The binder covers a surface where small and hydrophobic side chains on the target's helices lie among arginines, with an arginine-bearing strand and several loops alongside. The target is an unannotated protein from an Actinomycetes bacterium, possibly just one domain of it, and the binder is a 75-residue minibinder. All structures and outcomes here are computer predictions, with no binding measured.

Target sequence: MATPMVAGVAALMRGANPALGSTAIARILKATARRGGGWTSALGWGVVDARAAVDTARRVDLRAPSATFGTTPGDVRTPTVELSWRGTDRSPAPLVPSGLRTVELWRSVDGGRFALVERGRRGATVEVPRGTVRYVLRAVDRAGNRARLATKRALVLTRR

Starting binder: MSRKDRVQRALLALYAAKKPDAPDPSEEAVDKAYEALKPATTREEFDAKAKEALKSIGIDDEGLNQLDYLWSVYQ

In silico complex, binder last:
């Protein structure tokens, strides 16, 4: 039977870092366990180390940052345009965000596959091919967390 | 518990948090990651080595929280 201590420590880990899933919690508990316990399904022959497990949960940043476009025109009459954006990396207390590393700009031309075209913390000047061009942002923080590409909410530019 | 044990446990715990669906790194990979942390005389040197150690087991993390954690268990 899983011990009440293991269940209690798992609850503390989830409370400290809601981004941790149950698989991660179980593996952290095994990784931080000390030798010398009787066998349990949760820890094998290890003994729970609550401090090490909770410290891990409090220190790991799993929360993806976000990015949004600034004001841009929808129609473009020039071969280049200046795009601007803002990236933010936030965590609920007591977690501390790792900070923004960069924001990636991805582009699709006429419904094609999205490809990375630029990186920058605040924006970039880019070439806009004739036709319909879609842009999405993907923020990346210093812990390596990546936002999802929000392709359904792309910035759409039309260049004639 | 030895420094090596504390640091290797911390590396595996961070790995588990970051890649819960991937298998653990091999013992050899974790040993090499620890050896890359061999003593620096400054926190700055430690941070550089820790970033490389994490990268060697597949974790691209340069966040201060994770580096502070590794430093704290290294002491």
């Amino acid at each position: 039977m899983a011990t009440p201590m293991v269940a209690g420590v798992a609850a503390l880990m989830r409370g400290a870092n809601p981004a941790l899933g149950s698989t991660a919690i179980a593996r952290i508990l095994k990784a931080t366990a000390r030798r010398g316990g009787g066998w349990t399904s949760a820890l094998g022959w290890g003994v729970v180390d609550a401090r090490a497990a909770v410290d891990t949960a409090r220190r790991v940043d799993l929360r993806a940052p976000s990015a949004t476009f600034g004001t841009t025109p929808g129609d473009v009459r020039t071969p280049t345009v200046e795009l601007s954006w803002r990236g933010t990396d936030r965590s609920p207390a007591p977690l501390v965000p790792s900070g923004l590393r960069t924001v990636e700009l991805w582009r699709s031309v006429d419904g094609g596959r999205f490809a990375l075209v630029e990186r920058g913390r605040r924006g970039a000047t880019v070439e806009v091919p004739r036709g319909t061009v879609r842009y999405v942002l993907r923020a990346v923080d210093r812990a390596g967390n990546r936002a999802r590409l929000a392709t359904k909410r792309a910035l759409v530019l039309t260049r004639r | 518990m030895s420094r090596k044990d504390r640091v290797q446990r911390a590396l595996l715990a961070l790995y588990a948090a970051k890649k819960p669906d991937a298998p653990d790194p091999s013992e050899e990979a974790v040993d090499k990651a620890y050896e890359a942390l061999k003593p620096a005389t400054t926190r700055e040197e430690f941070d550089a080595k820790a970033k490389e150690a994490l990268k060697s087991i597949g974790i691209d993390d340069e966040g201060l929280n994770q580096l502070d954690y590794l430093w704290s268990v290294y002491q």

Each variant is compared with the baseline, the best design so far. Swaps always refer to the binder.

## Variant 1

Problem: What does L64P do at the start of the binder's fourth helix?

Solution: Computed binding goes up. Leu64 has no lasting target contact, whereas Pro64 rests against the target's Val96 and Ser98. Binder Asn65 also gains contact with target Leu95, though binder Glu62 loses its packing against target Arg142. Proline is often comfortable in a helix's first turn, and its compact ring seems to fit this target loop. L64P joins the baseline.

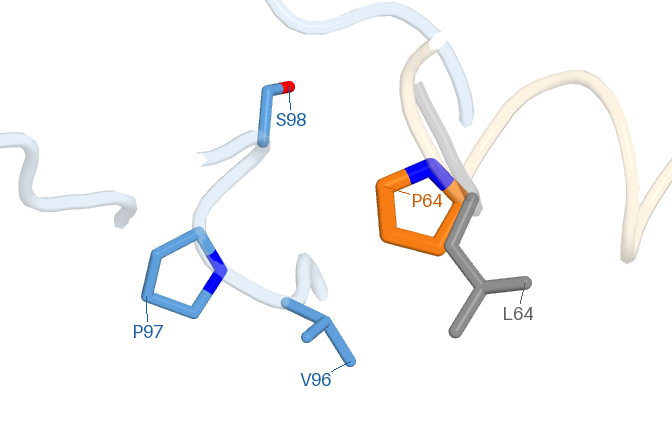
L64P beside target Val96, Pro97 and Ser98, with the old side chain gray, the new one orange and target residues blue. Only one of the repeated predictions is pictured each time, with dashes for its possible hydrogen bonds; a bond that most other predictions lack is treated as absent in the text.

## Variant 2

Problem: Does shortening a loop acid with E62D matter?

Solution: Computed binding holds about level. Like Glu62, Asp62 forms salt bridges with the target's Arg101 and Arg142 and bonds backbone to backbone with Arg142. It adds a further backbone hydrogen bond to that arginine. Either acid apparently serves, and the baseline stays.

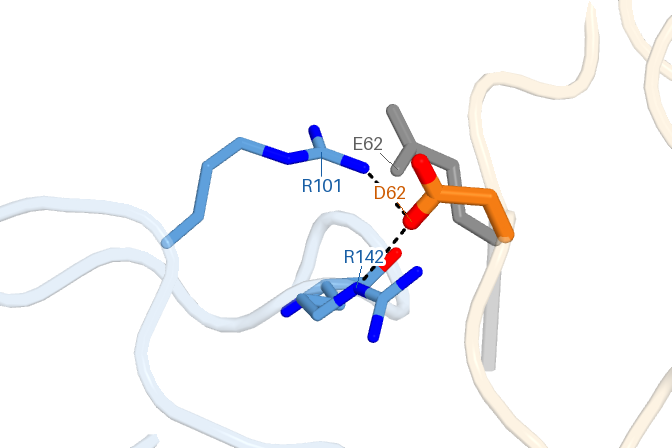
E62D with target Arg101 and Arg142.

## Variant 3

Problem: How does the binder respond to E62W/Q66R/Y69F?

Solution: Computed binding goes down sharply, and the model cannot place the binder reliably. Trp62 lacks the charge that pairs with the target's arginines. In the fourth helix, Arg66 puts positive charge where glutamine grazes target Arg59 and Val60. Phe69 lacks the hydroxyl with which Tyr69 bonds to target Thr56. Any of these could contribute.

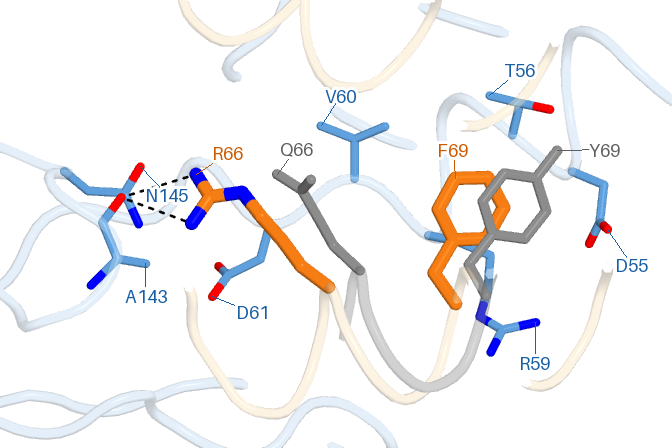
Y69F and Q66R near target Asp55, Thr56, Arg59 and Val60.

## Variant 4

Problem: What follows from L12I/A13L/A22I, in the first helix and the loop after it?

Solution: The result is a large drop in computed binding, with no trustworthy pose. In the baseline, Leu12 brushes target Ala31, Ala13 lies against target Thr56, and the backbone of Ala22 bonds to target Arg27. Enlarging the alanines may crowd a close fit, but no swap is tested alone.

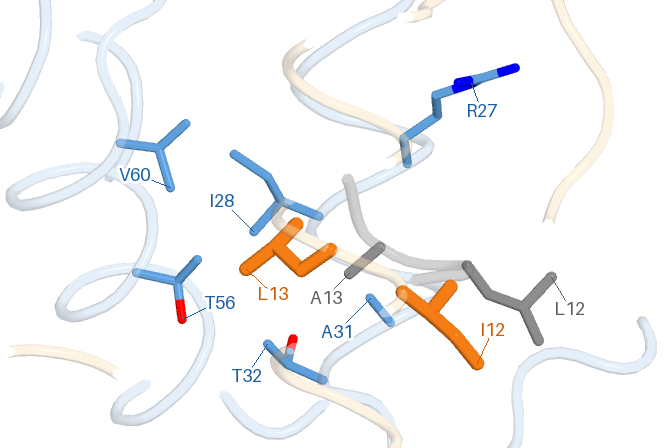
A13L and L12I near target Ile28, Ala31, Thr32 and Thr56.

## Variant 5

Problem: What happens with Y15A/K18R/K19P, around the end of the first helix?

Solution: Computed binding goes down steeply, and the binder shifts. Lys18 lies against target Val60 and bonds to the backbones of target Asp61 and Ala143. Arg18 instead makes a backbone hydrogen bond to target Arg27, bringing like charges close. Position 15 still grazes that arginine, and position 19 keeps its backbone bond to it.

The binder gains contacts with target Ala31 and Trp39, but loses those from Ala13 to target Thr56, Pro20 to target Ala24 and Asp60 to target Arg101. The new arrangement seems a poor trade, whichever swap causes it.

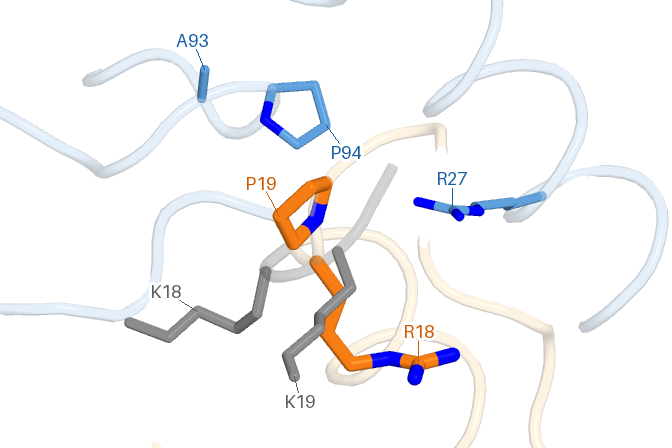
K18R and K19P near target Arg27, Ala93 and Pro94, with the old binder laid onto the new pose.

## Variant 6

Problem: What does removing a loop charge with D24N do?

Solution: Computed binding barely moves. Asp24's salt bridge to target Arg27 becomes a hydrogen bond from Asn24, and binder Met1 picks up contact with target Arg34. A neutral polar partner appears sufficient here. The baseline keeps Asp24.

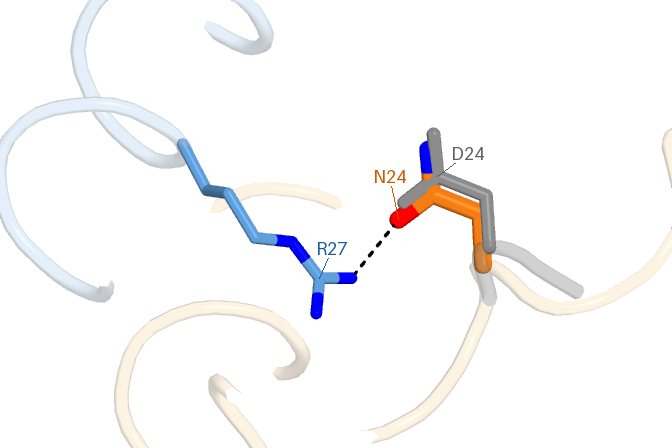
D24N with target Arg27.

## Variant 7

Problem: How does P20A affect the loop after the first helix?

Solution: There is little change in computed binding. Like Pro20, Ala20 sits against target Thr23 and Ala24, with its backbone bonded to target Arg27. Binder Glu62 also regains packing against target Arg142. The ring seems dispensable, but the swap is not carried forward.

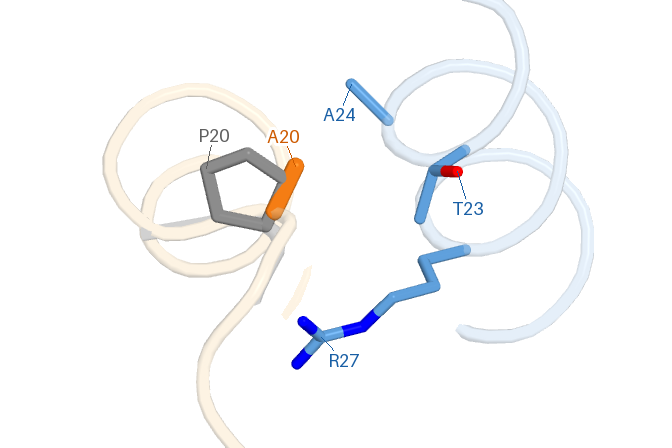
P20A with target Thr23, Ala24 and Arg27.

## Variant 8

Problem: What does E62H do opposite the target's Arg101 and Arg142?

Solution: Computed binding goes down a long way. His62 only skims target Arg142 and Ala143, without glutamate's salt bridges or backbone bond. Binder Asp61 gains a bridge to target Arg101 and contact with Gly144, but binder Asp60 loses its bridge, and Lys18 lets go of target Val60 and Asp61. A mostly neutral histidine probably cannot anchor this loop as either acid does.

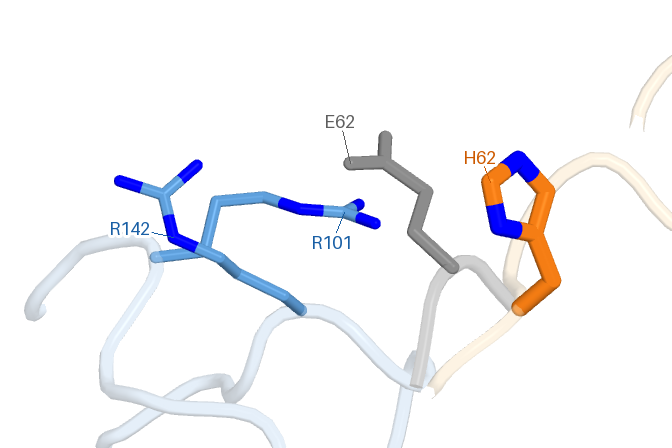
E62H with target Arg101 and Arg142.

## Variant 9

Problem: In the same binder loop, what is the effect of D60W?

Solution: Down goes computed binding. Asp60 pairs with target Arg101, whereas Trp60 finds no stable partner. Binder Glu62 gains packing against target Arg142 but loses their backbone bond, and Pro64 leaves target Ser98. The acid probably helps position the whole loop.

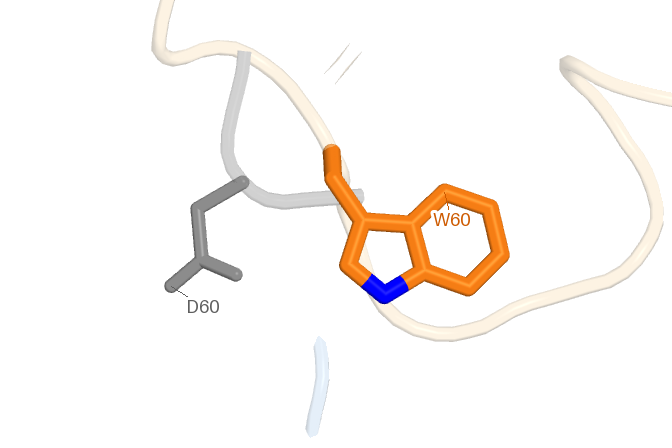
D60W, with the old binder laid onto the new pose and no target residue near enough to draw.

## Variant 10

Problem: What comes of P20T?

Solution: Computed binding goes down heavily. Thr20 still meets target Thr23 and Ala24, but the backbone bond to target Arg27 disappears. Since alanine preserves that bond, losing the proline ring is an unlikely explanation. Threonine's branching may bend the loop differently, though the contacts hardly account for so large a fall.

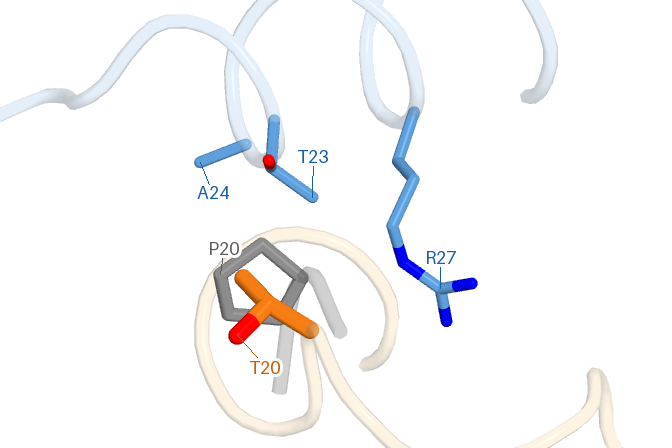
P20T with target Thr23, Ala24 and Arg27.

## Variant 11

Problem: How does A13N/P20L/P23Y fare?

Solution: Computed binding goes down greatly, leaving the pose uncertain. All these side chains grow: Ala13 against target Thr56, Pro20 against target Thr23 and Ala24, and Pro23 at the fringe of target Arg27. Crowding or a reshaped loop is plausible, but the effects cannot be separated.

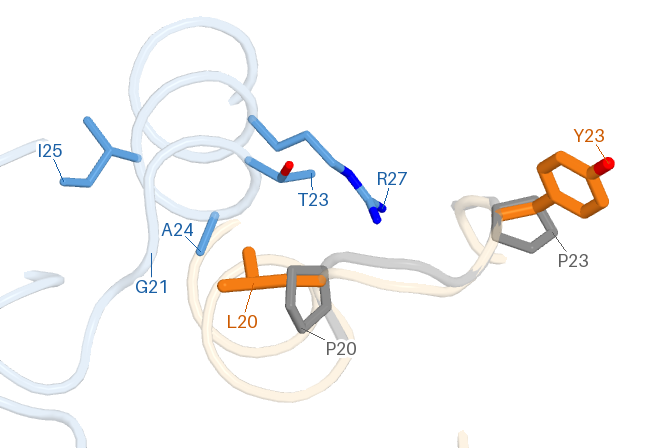
P20L and P23Y near target Thr23, Ala24 and Arg27, with the variant laid onto the baseline's pose.

## Variant 12

Problem: What does reversing a charge in the first helix with K18E do?

Solution: It sends computed binding far down, and no dependable pose emerges. Lysine lays its chain along target Val60 and donates hydrogen bonds to the backbones of target Asp61 and Ala143. Glutamate is shorter and cannot donate such bonds, which probably explains the loss.

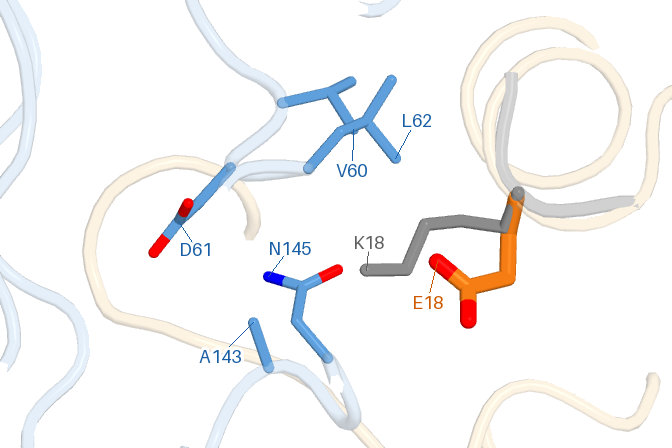
K18E near target Val60, Asp61 and Ala143, with the variant laid onto the baseline's pose.

## Variant 13

Problem: One position earlier, what does A17L do?

Solution: Computed binding goes down markedly, with the binder's placement in doubt. Ala17 sits against target Val60. Leucine suits that hydrophobic neighbor chemically, so the likely difficulty is size: there may be room for little more than a methyl group.

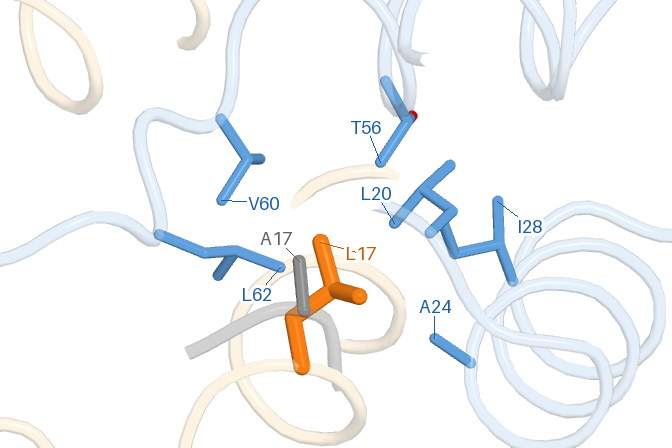
A17L among target Ala24, Ile28, Thr56 and Val60.

## Variant 14

Problem: What is the outcome of L12I/A13P/D60R?

Solution: A large fall in computed binding results. Ile12 brushes target Ala31 as leucine does. Pro13 adds target Ala31 and Thr32 to alanine's Thr56 contact, but proline can distort a helix. Arg60 gives up the salt bridge to target Arg101 and only skirts that residue and Arg142. Binder Tyr69 also loses its hold on target Thr56. Helix strain and charge repulsion are both candidates.

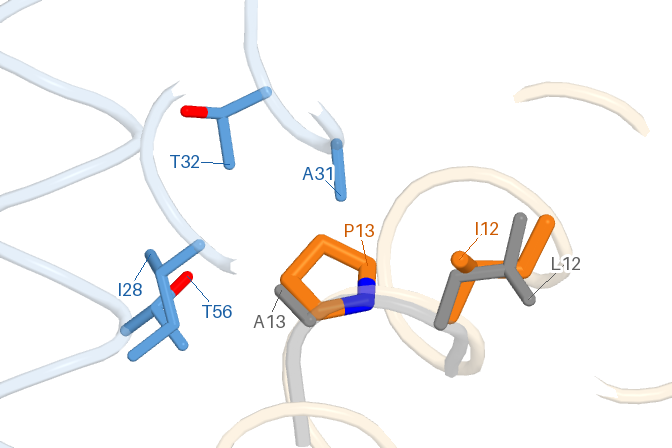
A13P and L12I near target Ile28, Ala31, Thr32 and Thr56.

## Variant 15

Problem: What does Q8K/E62D/N65R do to the interface?

Solution: Computed binding goes up. In the fourth helix, Asn65 touches target Leu95 and bonds to the backbone of target Val96. The longer Arg65 lies along target Asp61, Ser91, Leu95 and Val96, and hydrogen-bonds to Ser91 and the backbones of Arg58, Arg59 and Val60. Backbone carbonyls at a helix end make good partners for arginine.

Asp62 keeps the salt bridges, position 8 has no regular contact before or after, and Lys18 loses its bond to target Asp61. Since E62D alone changes little, N65R is the likeliest contributor, although it is never isolated. All three swaps join the baseline.

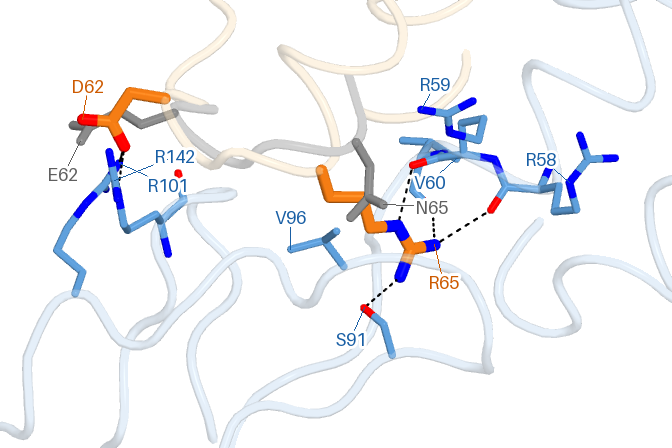
N65R and E62D with target Arg58, Arg59, Val60, Ser91, Val96, Arg101 and Arg142.

## Variant 16

Problem: What happens with R9E/L12V/D62Y?

Solution: Computed binding goes down drastically, and the model settles on no credible pose. In the first helix, Arg9 bonds to the backbone of target Thr32 and pairs with target Asp49, which glutamate should repel. Val12 shortens the side chain touching target Ala31. Tyr62 removes the acid facing target Arg101 and Arg142. The charge changes are suspects, but neither is tested alone.

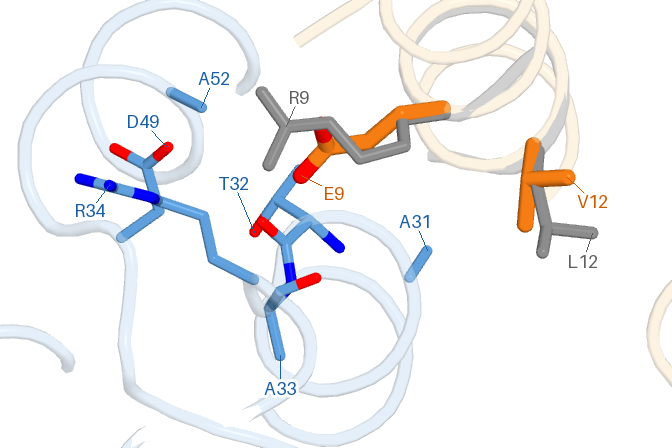
R9E and L12V near target Ala31, Thr32 and Asp49, with the variant laid onto the baseline's pose.

## The resulting design

Variant 15 is the best overall, carrying Q8K/E62D/L64P/N65R. Its interface is modelled with confidence, and its computed binding exceeds that of the starting binder.

Final binder: MSRKDRVKRALLALYAAKKPDAPDPSEEAVDKAYEALKPATTREEFDAKAKEALKSIGIDDDGPRQLDYLWSVYQ

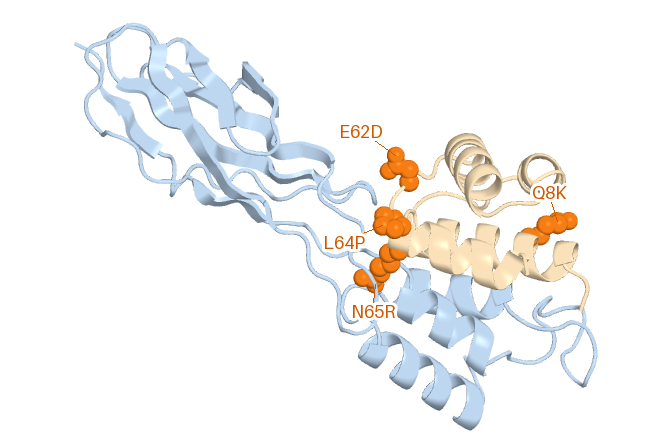
The final complex, with the target pale blue, the binder pale orange and side chains that differ from the start as orange spheres.

## What this target wants

The predictions favor acids at binder positions 60 and 62, facing the target's Arg101 and Arg142, with either Asp or Glu at 62. They favor Pro64 against target Val96 and, less certainly, Arg65 reaching the backbone around target Arg59.

The first helix does best with a small Ala17 against target Val60 and with Lys18 bonding to the target's backbone. Around target Arg27, proline or alanine at binder position 20 preserves the backbone bond, and Asp or Asn serves at 24. Binder Arg9, Leu12, Ala13 and Tyr69 also carry the interface, though they are only changed in combinations.

The predictions argue against aromatic replacements for the acids at 60 and 62, bulk at 17, negative charge at 18 and threonine at 20.